# Changing a minibinder against an ArsR/SmtB transcription factor

The target, an ArsR/SmtB family transcription factor from Dyadobacter, is shown by this sequence: MTERILTEEDKTKIISSVYSNVKKLKIATSIHALKESTADELSERTGIKANLITMYLKEMEQAGIMVSRRESYYIHYSLTDFGKKIVTLFN

The starting binder has 92 residues: DDDNPDEAPADRALNRRFKRRFQRILRRARRLIRRGQRRGPGALRRAERRVARLLKRYLRDLYRAARLPKLEKEISGNADGNVRTFVRDFLQ

Folding the sequences together gives this model.
């Protein structure tokens, strides 16, 4: 057993985290629309302070919702396949 | 897990209220789906429609709080199909 194997209870916790947090939902939805974004772009688009965006992005990356890649001085975030399922769950 | 001491107190309170409400809906949805599964396909379909009504109201309030008006509008139109996907993929 490892932390990378998700039970149905783990998936439910992750869904609940996103769908019970107004700012996480707003950030994840914005990345879905942009396909890929930086924390600064997200801050401008959402009005959420960049420090808080960075914290939520790290939490969501740790949960498997997002993936990051570094390109020069910028970190770009996008949704994983799992993250896309979560964000579009009720669309 | 969502409790961050650096968040504004009003944001924490709002998120905790949505968390309690969503968890309550999930528990009720699981009970309805399990009962419908035991009773047969017609009962399951009725349970899914009831779950859809519970989620639609919650999501409308959540999307409104998040200032996502496009999603608020869309949930009115698509709840039944999305509930079947949700039950299949995230509730068992």
């Amino acid at each position: 057993m490892t932390e990378r194997i998700l039970t149905e209870e783990d998936k439910t916790k992750i869904i609940s985290s996103v769908y019970s947090n107004v700012k996480k939902l707003k950030i994840a939805t914005s990345i879905h629309a942009l396909k890929e974004s930086t924390a600064d772009e997200l801050s401008e688009r959402t009005g959420i302070k960049a420090n808080l965006i960075t914290m939520y992005l790290k939490e969501m990356e740790q949960a498997g919702i997002m993936v990051s890649r570094r390109e020069s001085y910028y970190i770009h975030y996008s949704l994983t396949d799992f993250g896309k399922k979560i964000v579009t769950l009720f669309n | 897990d969502d409790d961050n001491p650096d968040e504004a107190p009003a944001d924490r309170a709002l998120n905790r209220r949505f968390k309690r409400r969503f968890q309550r809906i999930l528990r009720r949805a699981r009970r309805l789906i399990r009962r419908g599964q035991r009773r047969g396909p017609g009962a399951l379909r009725r349970a899914e429609r009831r779950v859809a009504r519970l989620l639609k109201r919650y999501l409308r309030d959540l999307y409104r709080a998040a200032r996502l008006p496009k999603l608020e509008k869309e949930i009115s139109g698509n709840a039944d199909g999305n509930v079947r996907t949700f039950v299949r993929d995230f509730l068992q």

The site is a largely hydrophobic surface formed by target I15, Y19, V22, L25, L89 and F90, bordered by polar and charged residues. The binder covers it with three helices, while its N-terminal loop reaches target L52, M55 and Y56.

All structures and binding outcomes here are computed predictions, and none comes from an experiment. Each mutant is made from, and compared with, the best design so far, called the incumbent. Changes always refer to the binder.

## D2S, R30Q, N82V and F90L

What happens to binding when the binder carries D2S, R30Q, N82V and F90L? It is predicted to deteriorate sharply, so the starting design stays.

In helix 3, V82 touches target L89 but cannot make asparagine's hydrogen bonds to the backbone of target F90 and N91. The smaller L90 keeps target K11 and I15 but loses L89. In helix 1, Q30 drops the hydrogen bond to target T12, while position 2 has no lasting contact either way. Any of these losses could contribute.

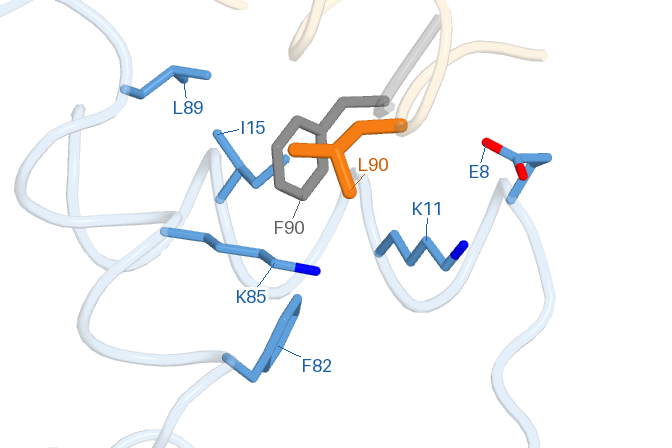
F90L is shown near target K11, I15 and L89, with the old side chain gray, the new one orange and target residues blue. These views use one predicted model apiece and draw its polar contacts as dashes; the text follows the consensus of the predictions, so the two can differ.

## L55I, L71A, N78V and T85V

How would you characterise the outcome of L55I, L71A, N78V and T85V? Predicted binding improves, and this mutant becomes the incumbent.

I55 in helix 2 now rests against target F90, which leucine only grazed. In helix 3, V78 meets target F90 and N91, and V85 meets target L89. A71 gives up only marginal loop contacts. Replacing polar groups with hydrocarbon plausibly suits this oily patch, though no single change can take the credit.

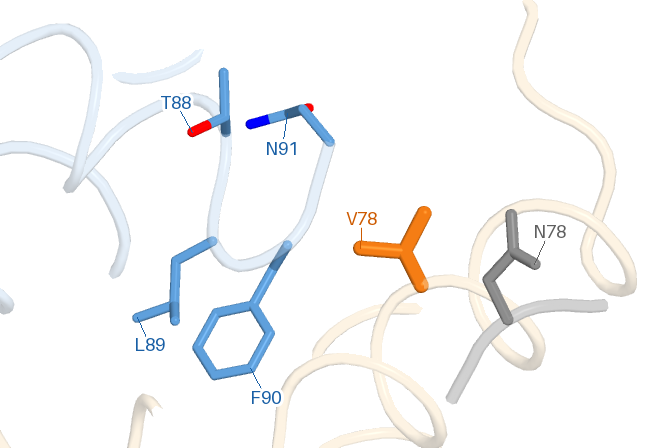
N78V is shown beside target L89, F90 and N91.

## N82M and D89H

Does the mutant with N82M and D89H retain less affinity than the incumbent? No, it is predicted to hold more, and both changes are carried forward.

The binder shifts its pose. M82 exchanges hydrogen bonds to the target backbone for packing against target I15, Y19 and L89, a natural setting for a flexible, nonpolar side chain. Further along helix 3, position 89 gives up a salt bridge with target K85. Its histidine lies against target E8, E9 and T12 and hydrogen-bonds to T12, in an acidic neighborhood that should suit it better than aspartate.

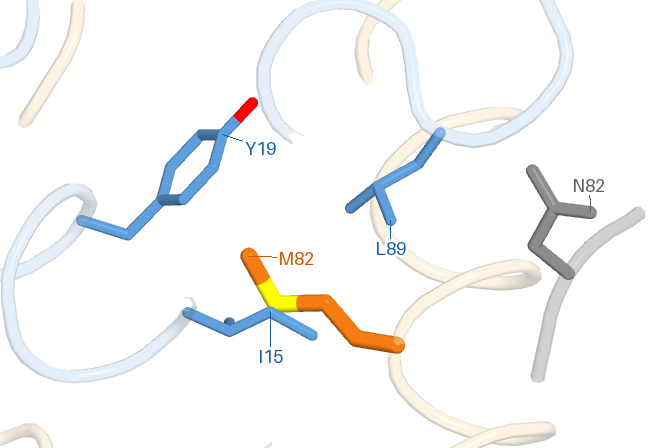
N82M is shown with target I15, Y19 and L89, the old binder laid onto the new pose.

## F22Y and L59A

Is the mutant with F22Y and L59A going to bind worse? Yes, far worse by prediction, and it is set aside.

No reliable pose emerges. In the incumbent, F22 in helix 1 lies against target S16, and L59 in helix 2 against target Y19. Tyrosine adds a hydroxyl that needs room and a partner, while alanine removes most of a hydrophobic side chain. Either could be responsible.

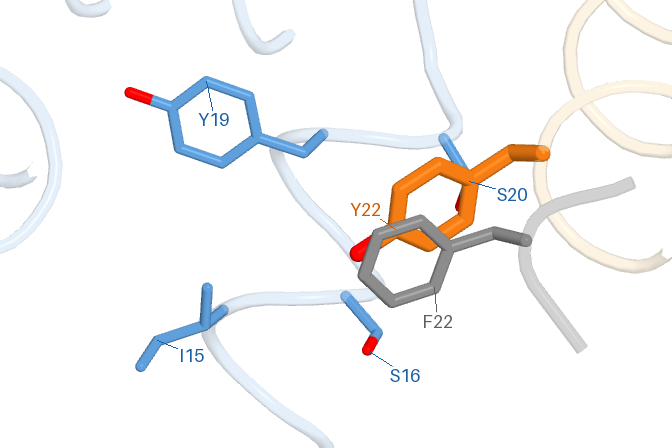
F22Y is shown near target I15, S16, Y19 and S20.

## L68K

What would you expect from L68K? Expect much weaker binding, so the incumbent stays.

L68, in the loop after helix 2, covers target L25 and T29. Lysine holds neither, and binder L14 and F18 lose contacts with target V22 and S20. Lost packing may contribute, as may a positive charge near the target's lysine-rich stretch around K26.

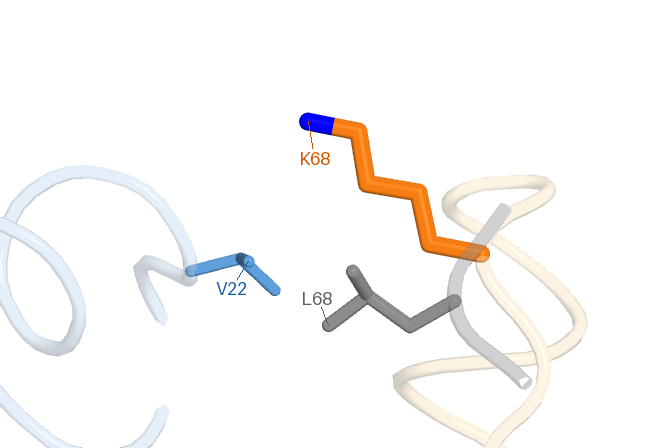
L68K is shown with target V22, the old binder laid onto the new pose.

## K19H, L26T, G81V and M82Y

Are K19H, L26T, G81V and M82Y predicted to strengthen or weaken binding? They are predicted to weaken it greatly and are dropped.

The mutant has no dependable placement. Previously, L26 touched target T12, M82 fitted against target I15, Y19 and L89, and K19 and G81 only skimmed the surface. Extra bulk at adjacent positions 81 and 82 may crowd helix 3, but the cause is not isolated.

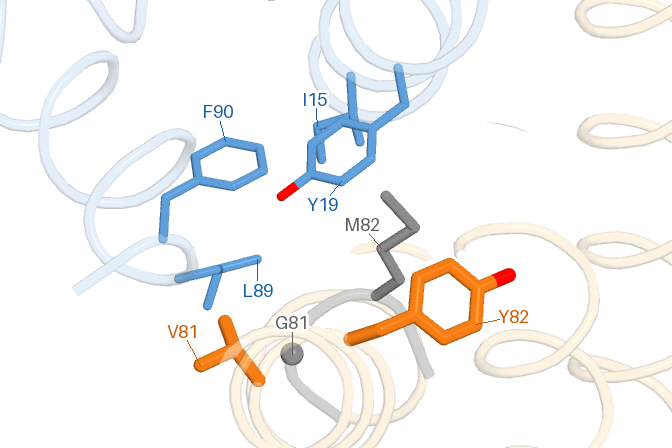
M82Y and G81V are shown near target I15, Y19, L89 and F90.

## D6Y, L62W, E74K and V85K

What happens to binding with D6Y, L62W, E74K and V85K? It probably stays level, and the incumbent remains.

The pose moves. W62 in helix 2 keeps target Y19 and L25, adds S20, N21 and V22, and hydrogen-bonds to the S20 backbone. Y6 spreads over target N51, L52 and M55, and K74 hydrogen-bonds to target N91. Binder K85 trades packing on target K11 and I15 for a hydrogen bond to the T88 backbone. Helix 1 loses contacts with target V22 and K23, so gains and losses may cancel.

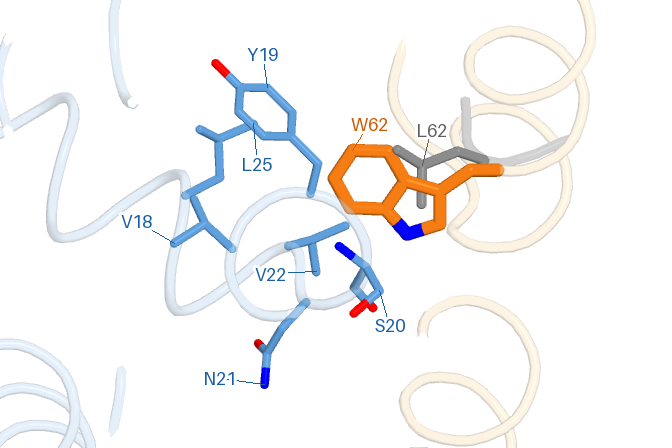
L62W is shown with target Y19, S20, V22 and L25, the old binder laid onto the new pose.

## F22I

How would you characterise the outcome of F22I? Predicted binding is severely impaired, so F22 stays.

Isoleucine still touches target S16, although binder L68 loses target T29 and binder V85 loses target K11. The local contacts do not explain so large an effect. Perhaps the flat ring supports helix 1 in a way that a smaller, branched side chain cannot.

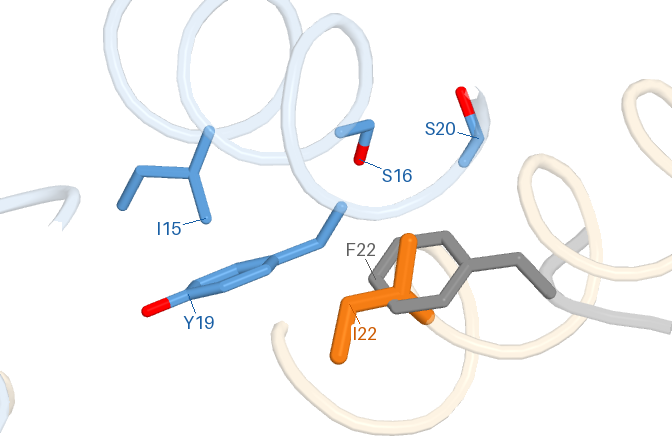
F22I is shown near target I15, S16, Y19 and S20.

## E7Y

Does the E7Y mutant retain less affinity than the incumbent? No, it is predicted to retain about the same, and it is not adopted.

In the N-terminal loop, tyrosine preserves glutamate's contact with target L52 and its hydrogen bond to target Y56. The salt bridge with target K23 becomes a packing contact, suggesting that charge is dispensable here when a ring takes its place.

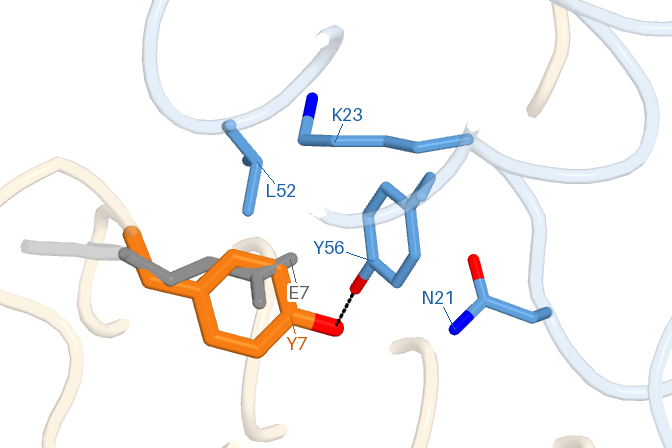
E7Y is shown with target K23, L52 and Y56.

## H89V

Is the H89V mutant going to bind worse? Yes, worse by prediction, so H89 stays.

Valine still meets target E8 and E9 but loses both the packing and the hydrogen bond with target T12. Binder V85 also loses target K11. This polar edge seems to reward a side chain that can hydrogen-bond.

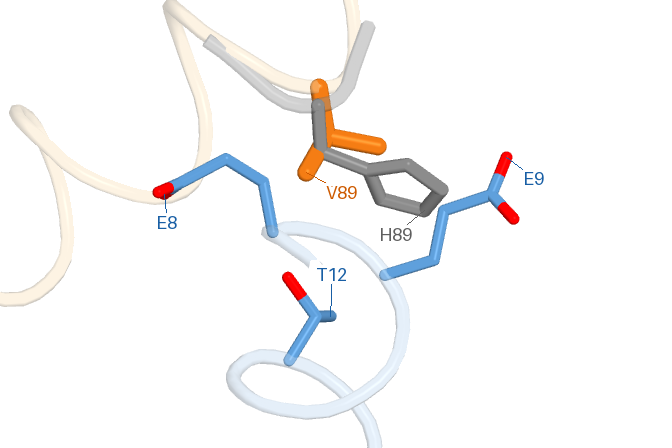
H89V is shown with target E8, E9 and T12.

## L68E and V78A

What would you expect from L68E and V78A? Expect roughly unchanged binding, with the incumbent staying in place.

E68 loses target L25 and only brushes T29. A78 loses target Y19 but keeps L89, now with a hydrogen bond between the backbones. Binder F22 and Y58 gain contacts with target I15 and Y19. Leucine at 68 thus appears replaceable: an acid may suit the nearby target lysines better than L68K does, or V78A may compensate.

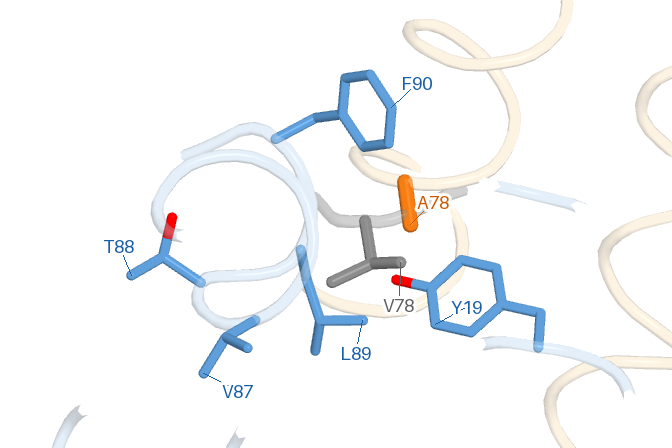
V78A is shown near target Y19, T88 and L89.

## L62I, A66Y, V85L and R88M

Are L62I, A66Y, V85L and R88M predicted to strengthen or weaken binding? They are predicted to weaken it substantially, and none is kept.

The complex cannot be placed with confidence. Methionine cannot form R88's salt bridge with target E8. The other changes reshape side chains that touch the target: L62 at Y19 and L25, A66 at K26, and V85 at K11 and I15. Lost charge pairing and poor fit are both plausible.

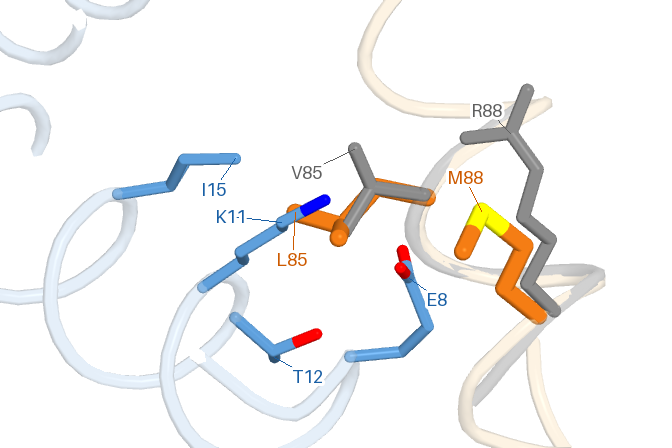
V85L and R88M are shown near target E8, K11 and I15, the mutant laid onto the earlier design's pose.

## N4S, V78N, M82K and V85T

What happens to binding with N4S, V78N, M82K and V85T? It probably deteriorates heavily, and the incumbent stands.

The binder settles differently. S4 loses target M55, and N78 and T85 make no lasting contact. K82 touches target F90 in place of I15, Y19 and L89. Making three helix 3 positions polar at once likely deprives the target's hydrophobic patch of its partner surface.

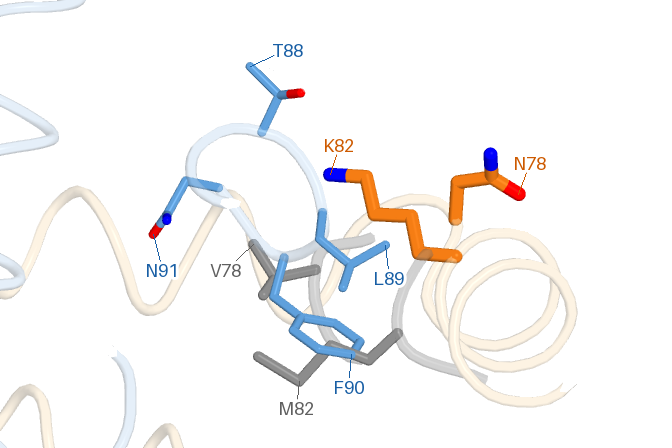
M82K and V78N are shown near target L89, F90 and N91, the old binder laid onto the new pose.

## N15P, F22P, V78A and F86G

How would you characterise the outcome of N15P, F22P, V78A and F86G? Predicted binding is badly impaired, and the mutant is discarded.

No convincing pose is found. Prolines tend to break helices, and these replace N15, which hydrogen-bonds to the backbone of target V22, and F22, which meets target S16. Glycine removes the F86 ring from target T12 and may loosen helix 3. V78A, tolerated alongside L68E, is a less likely cause.

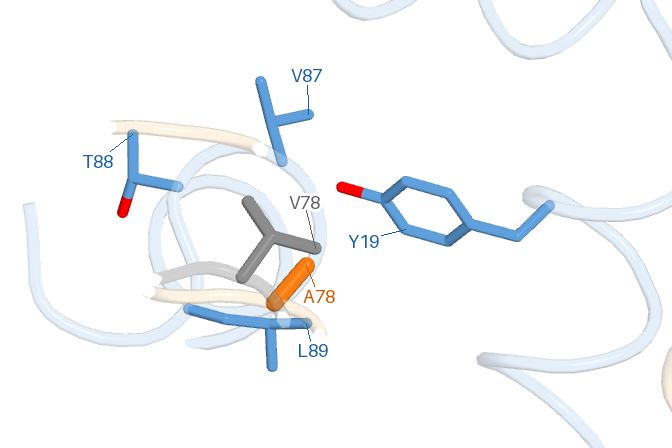
V78A is shown near target Y19 and L89, the mutant laid onto the earlier design's pose.

## L62T and L68F

Does the mutant with L62T and L68F retain less affinity? Yes, it is predicted to retain far less, so both leucines stay.

Its position on the target is uncertain. Both leucines contact target L25, with L62 also reaching Y19 and L68 reaching T29. Threonine offers less hydrophobic surface, while phenylalanine may be too bulky for its spot. Their effects cannot be separated.

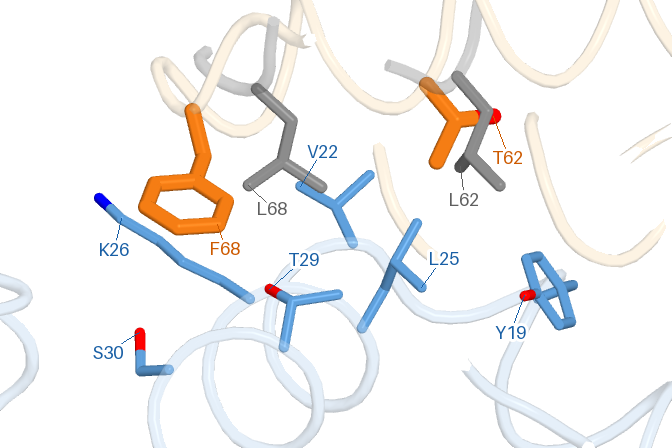
L62T and L68F are shown near target Y19, L25 and T29.

## V78E

Is the V78E mutant going to bind worse? No, it is predicted to bind better and becomes the incumbent.

E78 keeps target L89, loses Y19 and forms no salt bridge. Elsewhere, binder F22 gains target I15, L59 gains L89 and L68 gains K26, while binder M82 and V85 lose target Y19 and K11. The contacts give no clear explanation. Glutamate favors helices more than valine does, which may help helix 3 settle.

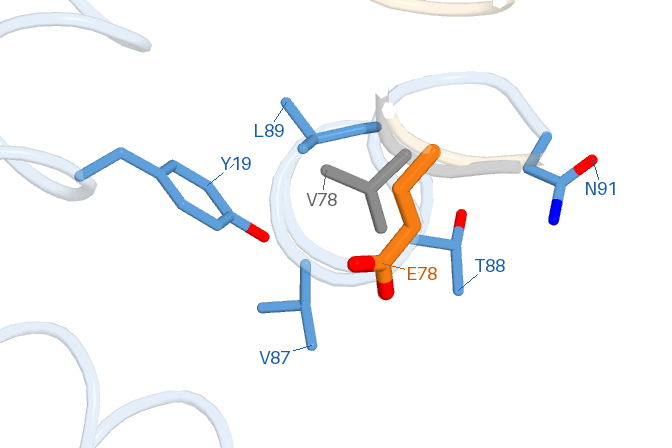
V78E is shown near target Y19, L89 and N91.

## D6N, A66K, G77Q and V85W

What would you expect from D6N, A66K, G77Q and V85W? Expect far weaker binding, so the incumbent is retained.

No trustworthy pose results. Tryptophan may overfill the space where V85 meets target I15 and F90, and K66 would put a positive charge beside target K26. D6N alters a hydrogen-bond partner of target N51, and G77Q adds a side chain near target N91. No single culprit can be identified.

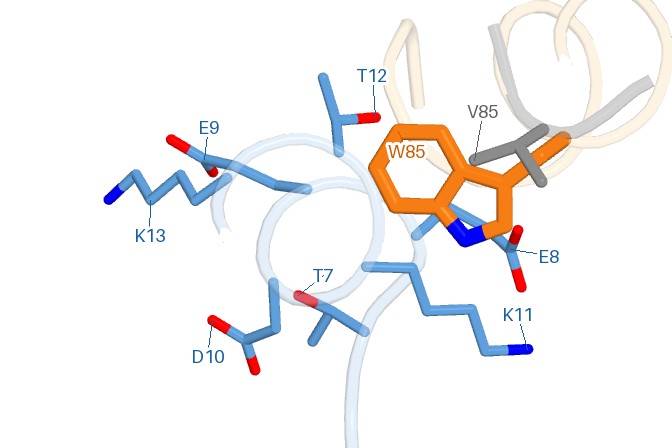
V85W is shown near target E8, K11 and T12, the mutant laid onto the earlier design's pose.

## D6E and V85F

Are D6E and V85F predicted to strengthen or weaken binding? They are predicted to weaken it and are left out.

E6 keeps the hydrogen bond to target N51 and adds a salt bridge with target K49. F85 adds target K11 to I15 and F90. However, binder F22 and M82 both lose target I15, and Q23 loses its hydrogen bond to target S16. The larger ring may gain its contacts by displacing its neighbors.

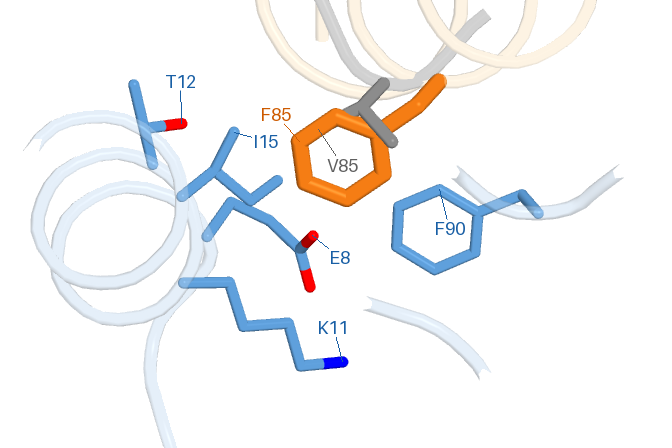
V85F is shown with target K11, I15 and F90.

## G81L

What happens to binding with G81L? It is predicted to fall steeply, so G81 stays.

Glycine in helix 3 only just reaches target L89, and with leucine there is no credible pose. The likely reason is that close approach leaves little room for a large side chain, which also fits the mutant containing G81V.

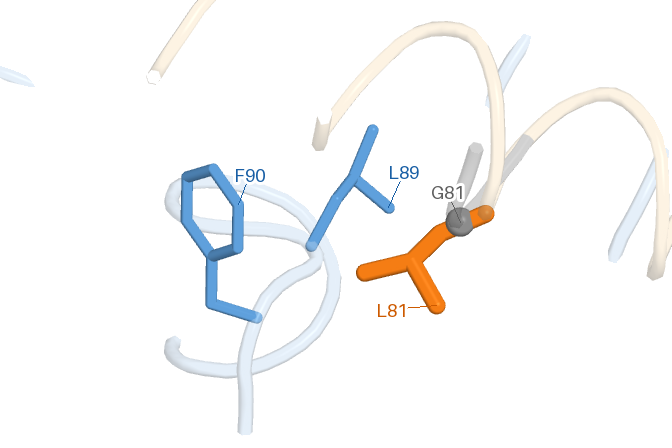
G81L is shown near target L89 and F90.

## The final design

The best design overall is the V78E mutant, which carries L55I, L71A, N78E, N82M, T85V and D89H relative to the start. It is predicted to bind far better than the starting binder, with a confidently modelled interface.

Its sequence is: DDDNPDEAPADRALNRRFKRRFQRILRRARRLIRRGQRRGPGALRRAERRVARLIKRYLRDLYRAARLPKAEKEISGEADGMVRVFVRHFLQ

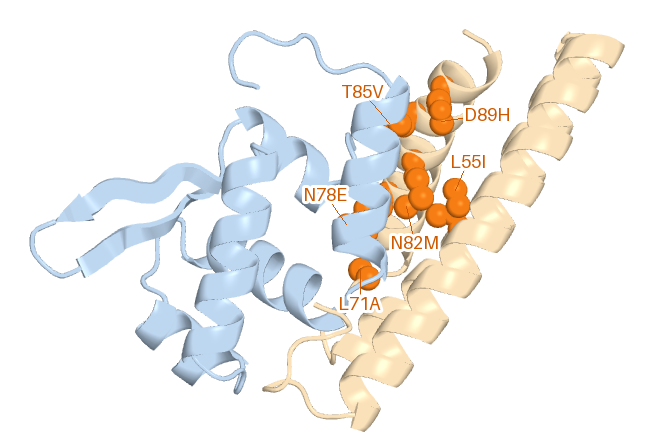
The whole final complex is shown with the target pale blue, the binder pale orange and side chains that differ from the start as orange spheres.

## What this target wants

The predictions favor moderately sized nonpolar side chains over the hydrophobic center. Binder M82 and V85 share target I15 and reach L89 and F90 respectively, while binder L59 and L62 cover target Y19. They also favor phenylalanine at 22, glycine at 81 and glutamate at 78. Leucine at 68 covers target L25, though glutamate is tolerated there alongside V78A.

At the rim, the favored design uses polar partners. Binder H89 hydrogen-bonds to target T12, and binder R88 pairs with target E8. Binder N15, Q23 and Y58 hydrogen-bond to target V22, S16 and Y19, though their individual contributions are untested. Position 7 accepts glutamate or tyrosine.

The predictions argue against isoleucine at 22, lysine at 68, leucine at 81 and valine at 89. With less certainty, because the changes come in groups, they discourage aromatic bulk at 85, prolines in helix 1 and making 78, 82 and 85 polar together. Extra contacts at one position need not improve predicted binding when others are lost nearby.